# A minibinder against a MoaD/ThiS family protein

The target was a MoaD/ThiS family protein from Thermoplasmata. Its site consisted mostly of strands and loops, mixing hydrophobic side chains and prolines with charged residues.

Target sequence: MIPRTGEMLNNTPASGGPESVKTMSEGGIPLKVNLPRQGREMTREMRPESLVSDLIMSLELPPDGVIVLCDGVPVPLDTPLSEIKGNTVDVIDVASGG

Starting binder, 69 residues: QIKFNWSEKQQMKVAKQILKKIKYFKKNGDDPEDIRIVTEAFFRLLELISDDEDLRKEFKKLYDYYLGQ

Here is the predicted structure of the unmutated complex.
């Protein structure tokens, strides 16, 4: 016998309707981006199929000017963000004066 | 130890990227700290593949190619 409680109706926040699909599905994964040489960190919402290079370009950094580390390990720039464990990267800006 | 499920092709790509940066920085007289950072990154990647002897040999060949005399 299954109790019918409000738990099964846990309100997904019924926000403003999906009719505005073009506004978007910005439901990307929040990716924490550390910039150790600048002593800063930020969060970027990125689609999981996006590449690390896409993240770098969104930061307005040259791909040839950075090294990206995941848990201290360098990752290829053509790595999908879905493969980043912990959703955190360190971006070492080594060439551009940013 | 953290193991990533990247293909050997992807690992070879990142190894080349790092070594090319080291070569570029040495040629252009860039900050020694930048050279140290990217060199350390290469050796950390080499440690992660330590049980893949063929891949380690390829990484060392790349190192010699880009940074050897």

All structures and binding effects here were computed, not measured. Each variant was built on and compared with the current lead, initially the starting binder, which had no reliable bound pose.

## Helices and flanking loops

The predicted effect of I to V at position 37, in binder helix 2, was neutral. Shortening this side chain left the binder's placement just as uncertain, and the change was dropped.

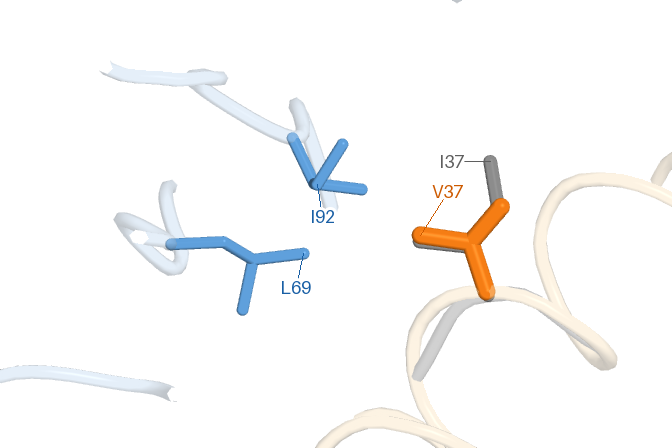
I to V at position 37 near target L69 and I92, with the old binder laid onto the new pose (old side chain gray, new orange, target blue). The close-ups each come from a single predicted structure, whose polar contacts are dashed; the discussion ignores those that don't recur across predictions.

Taken together, F to Y at position 4, W to F at position 6 and D to E at position 30 were predicted to tighten binding. A defined pose emerged, with all these loop residues engaged. Y4 lay against target V73 and V75, F6 covered target V75, P76 and T79, and E30 formed a salt bridge with target R37. Aromatic packing and charge pairing may both have helped, though no change was isolated. This became the current lead.

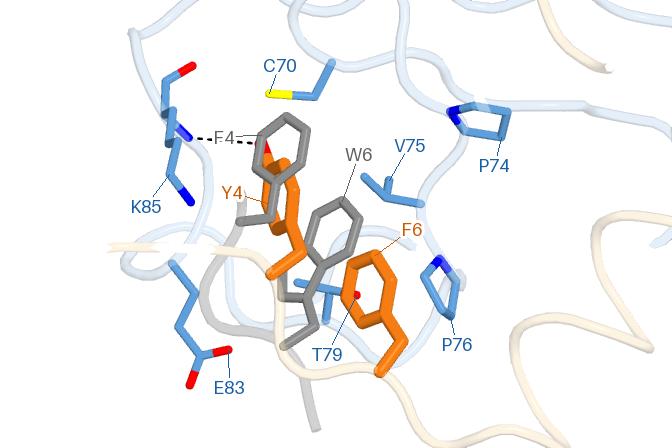
F to Y at position 4 and W to F at position 6, near target V75, P76 and T79.

The variant with Y to R at position 63, in helix 3, was modelled as a weaker binder and discarded. Y63 had made no consistent target contact, yet the pose became unreliable. Perhaps the tyrosine supported the binder's own fold.

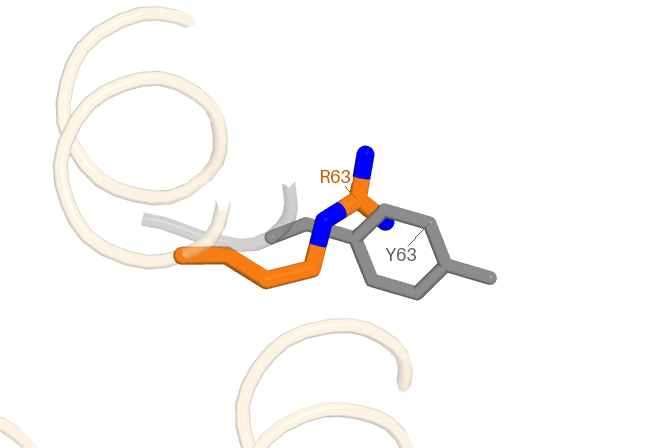
Y to R at position 63, with no target residue close enough to draw.

I to K at position 37 was predicted to preserve affinity. Isoleucine had grazed target I92, and lysine only brushed target P36 and I92, while binder V38 settled against I92. Such marginal contact may explain the tolerance. The current lead stayed.

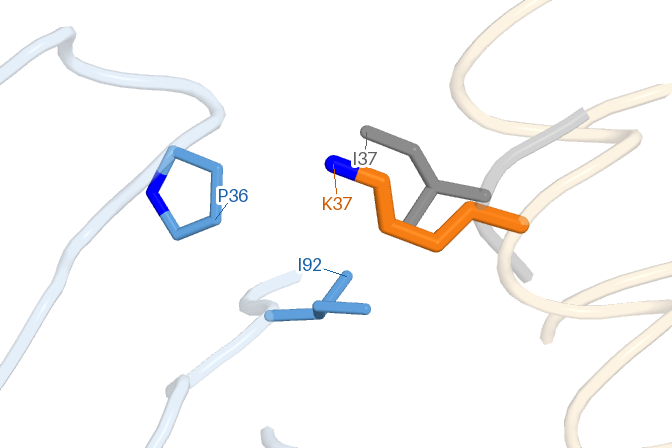
I to K at position 37, near target P36 and I92.

## The face of helix 1

With V to A at position 14, the modelled grip loosened. Valine had rested on target P74 and P76, whereas alanine left no dependable pose. A methyl group was probably too small to cover these proline rings, and valine was retained.

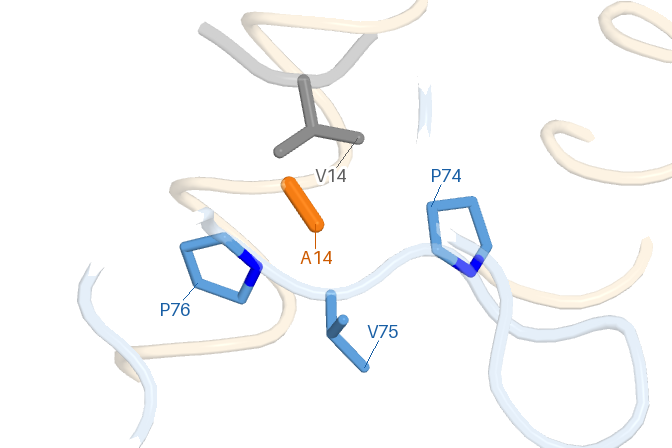
V to A at position 14, near target P74, V75 and P76.

With K to T at position 16 and Q to K at position 17, affinity was estimated to be higher. Position 16 made no lasting contact in either form. Q17 had skimmed target D64 and I67, while K17 packed against I67 and hydrogen-bonded to the backbone of target P63 and V66. Lysine's reach toward backbone carbonyls offered a plausible, though unisolated, explanation. Both changes were carried forward.

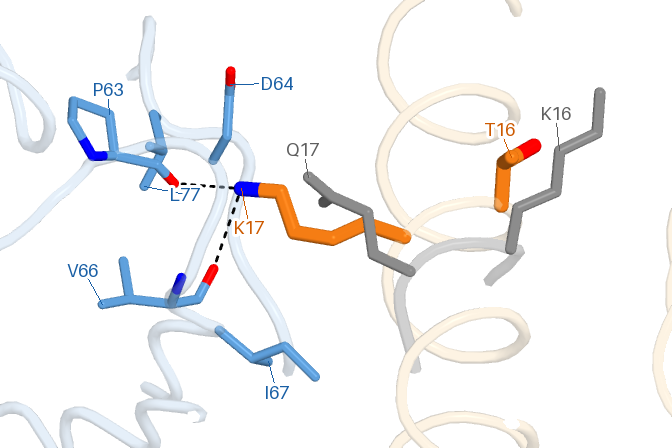
K to T at position 16 and Q to K at position 17, near target P63, V66 and I67.

The computed effect of K to A at position 21 was strongly positive. Lysine had hydrogen-bonded to the backbone of target G65 and leaned on target V66, I67 and V94. Alanine kept only V94, and binder I2 left target K85. These losses did not explain the gain, but a long, charged side chain may have been crowded or costly to bury here. A21 joined the current lead.

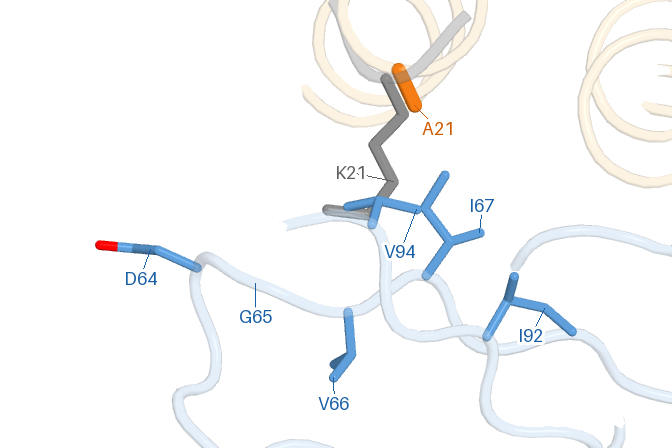
K to A at position 21, near target G65, V66, I67 and V94.

## Aromatic contacts and the rim

Together, Y to F at position 4, K to E at position 17 and I to K at position 37 were expected to weaken binding. F4, lacking the hydroxyl, touched target V75 and E83 but lost tyrosine's hydrogen bond to the target K85 backbone. E17, a poor partner for carbonyls, lost lysine's backbone bonds. K37 gained a salt bridge with target D90, and binder Y24 and F25 added packing, apparently without compensating. The variant was set aside.

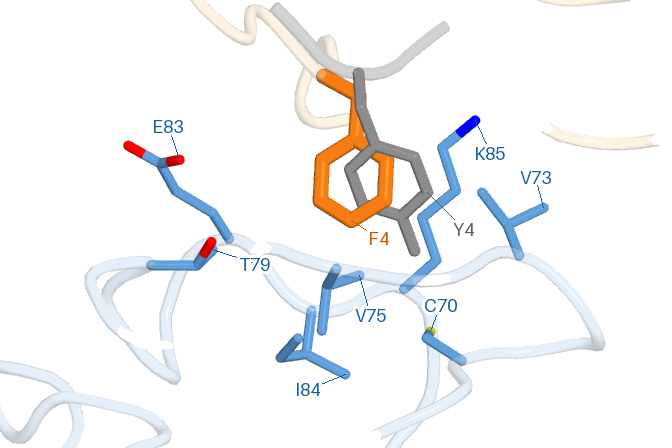
Y to F at position 4, near target V73, V75, E83 and K85.

The variant with F to L at both positions 6 and 25 was a far weaker predicted binder and was rejected. L6 kept target P76 but lost V75 and T79. In helix 1, F25 had spanned target R37 and V94, whereas L25 scarcely reached V94. Binder Y4 also lost its backbone bond, and I37 its packing. Leucine probably lacked the breadth of a ring at one or both sites.

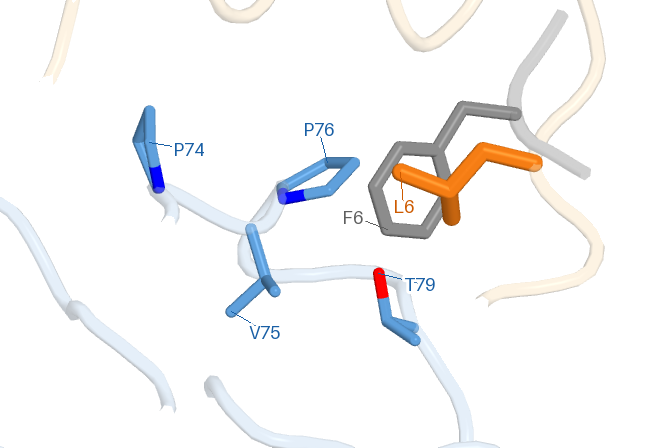
F to L at position 6, near target V75, P76 and T79.

The combination of K to H at position 3, Y to M at position 24 and S to K at position 50 was predicted to enhance affinity. Loop positions 3 and 50 had no stable target contact before or after, and M24 in helix 1 added only a glancing touch on target S96. The contacts left the gain unexplained. All three changes were kept.

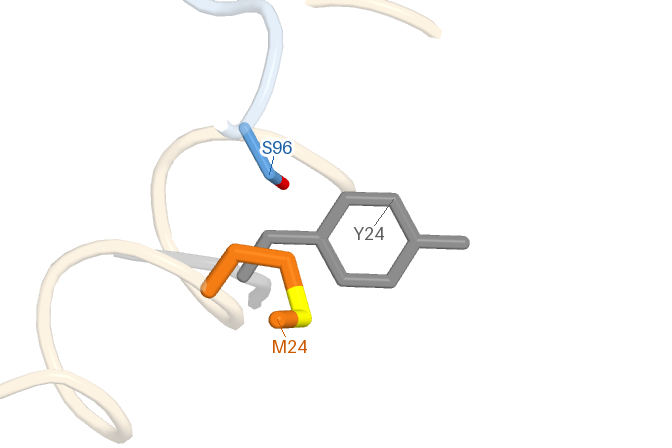
Y to M at position 24, near target S96.

With N to R at position 5, K to R at position 20 and I to K at position 37, the predicted grip slackened. Positions 5 (loop) and 20 (helix 1) remained disengaged. K37 kept the contact with target I92, reached L69 and again paired with D90. Partly burying its charge may have cost more than the salt bridge returned, but this change alone had been neutral earlier, so the arginines could have been responsible. None was adopted.

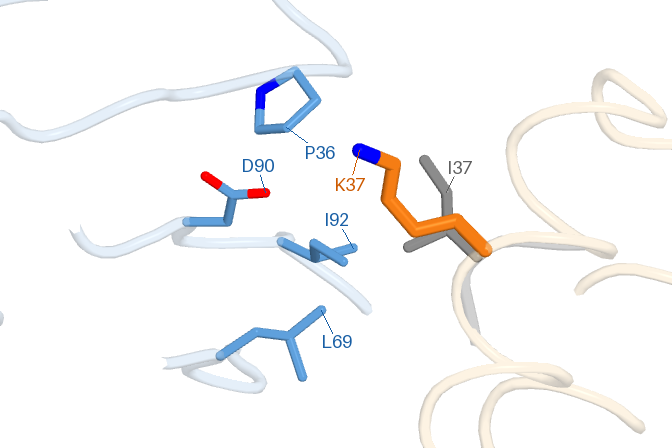
I to K at position 37, near target L69, D90 and I92.

## Around target R37 and V73

With F to Y at position 25 and D to E at position 34, estimated affinity was far lower. Y25 kept the ring contacts and added hydrogen bonds to target R37 and the D93 backbone. In helix 2, E34 lost aspartate's salt bridge with target R37, and binder I37 came off target I92. The larger side chains may have disturbed a close fit. The current lead stood.

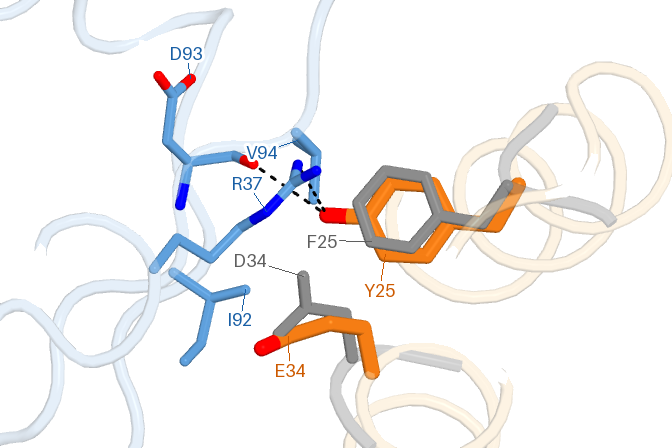
F to Y at position 25 and D to E at position 34, near target R37, D93 and V94.

The modelled effect of E to H at position 30 with A to S at position 41 was negative. H30 replaced the salt bridge to target R37 with a hydrogen bond. S41, in helix 2, sat against target L69 and P74 as alanine had. Either lost charge pairing or a hydroxyl on a hydrophobic patch could have hurt, and neither change was kept.

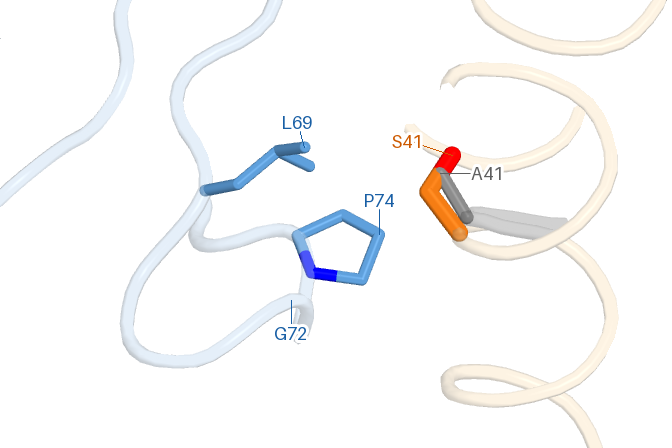
A to S at position 41, near target L69, G72 and P74.

Taken together, Y to V at position 4, D to Y at position 34 and L to I at position 48 were predicted to weaken binding greatly. V4 lost steady contact, Y34 gave up the salt bridge with target R37 while gaining a backbone bond to target P36, and I48 in helix 2 only grazed target V73, where leucine had packed. Binder R44 also lost target D71 and G72. Several losses probably added up, and the variant was dropped.

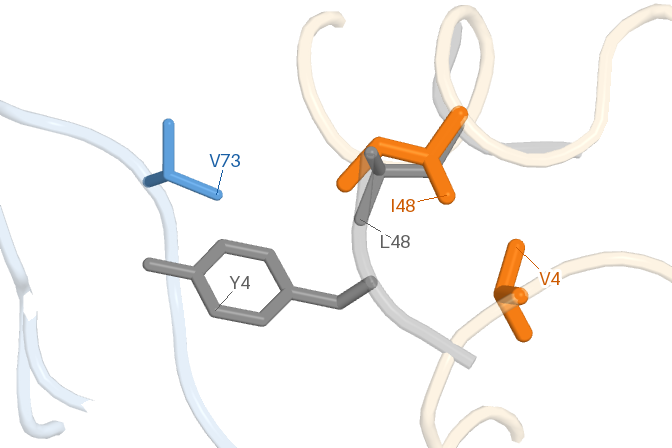
Y to V at position 4 and L to I at position 48 near target V73, with the old binder laid onto the new pose.

The variant with Y to K at position 4 and E to D at position 30 was computed to be a weaker binder. D30 preserved the salt bridge with target R37, but K4 kept none of tyrosine's contacts. Binder F6 also lost target V75 and P76, and Q10 its hydrogen bond to target D78, suggesting that Y4 had steadied its neighbours. The current lead was retained.

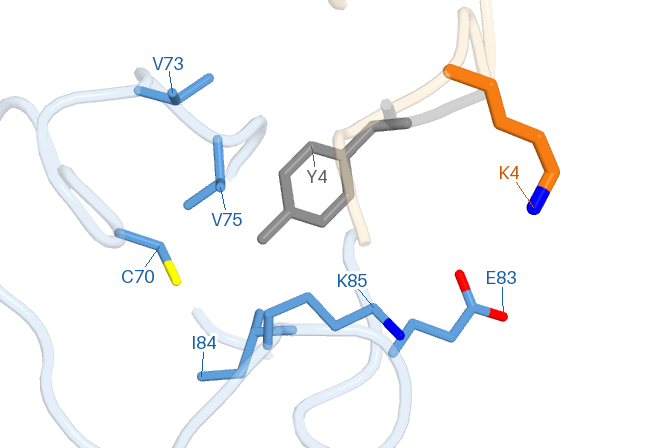
Y to K at position 4, near target V73, V75 and K85.

D to W at position 34 was predicted to leave affinity about the same. Tryptophan lost the salt bridge but spread across target P36, R37 and I92, while binder I37 left I92. Broader packing may have offset those losses. Aspartate stayed.

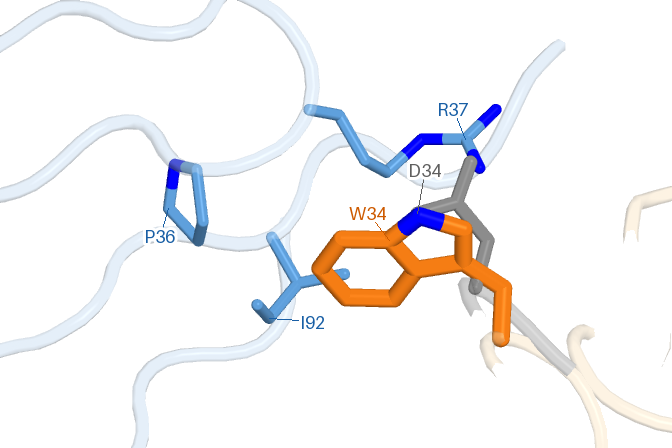
D to W at position 34, near target P36, R37 and I92.

## The whole interface

The best design carried H3, Y4, F6, T16, K17, A21, M24, E30 and K50. It had a confidently modelled interface and was predicted to bind far better than the start.

Final sequence: QIHYNFSEKQQMKVATKILKAIKMFKKNGEDPEDIRIVTEAFFRLLELIKDDEDLRKEFKKLYDYYLGQ

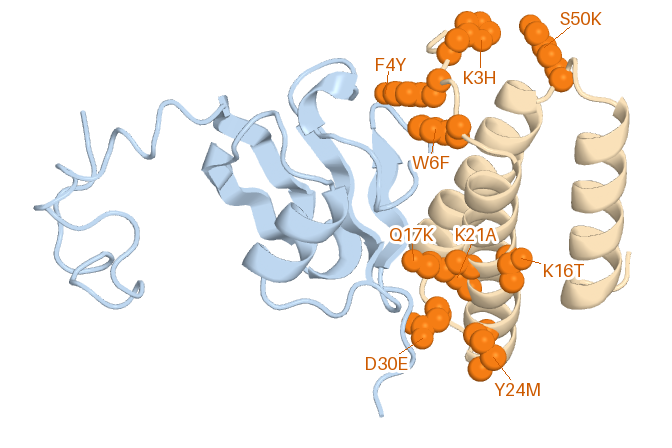
The final complex, with the target pale blue, the binder pale orange and changed side chains as orange spheres.

The predictions favor aromatic binder residues Y4 and F6 over the target's V73 to P76 stretch, supported by hydrophobic V14, I18, A41, L45 and L48. They also favor K17 reaching the target backbone, a small residue at position 21, and F25 with acidic E30 and D34 around target R37, although tryptophan was tolerated at 34.

They disfavor alanine at binder position 14, lysine at 21 and arginine at 63, each compared singly. Less certainly, combined changes argue against removing the rings at 4, 6 and 25, reversing the charge at 17, or adding hydroxyls at 25 and 41, even when new polar contacts appear.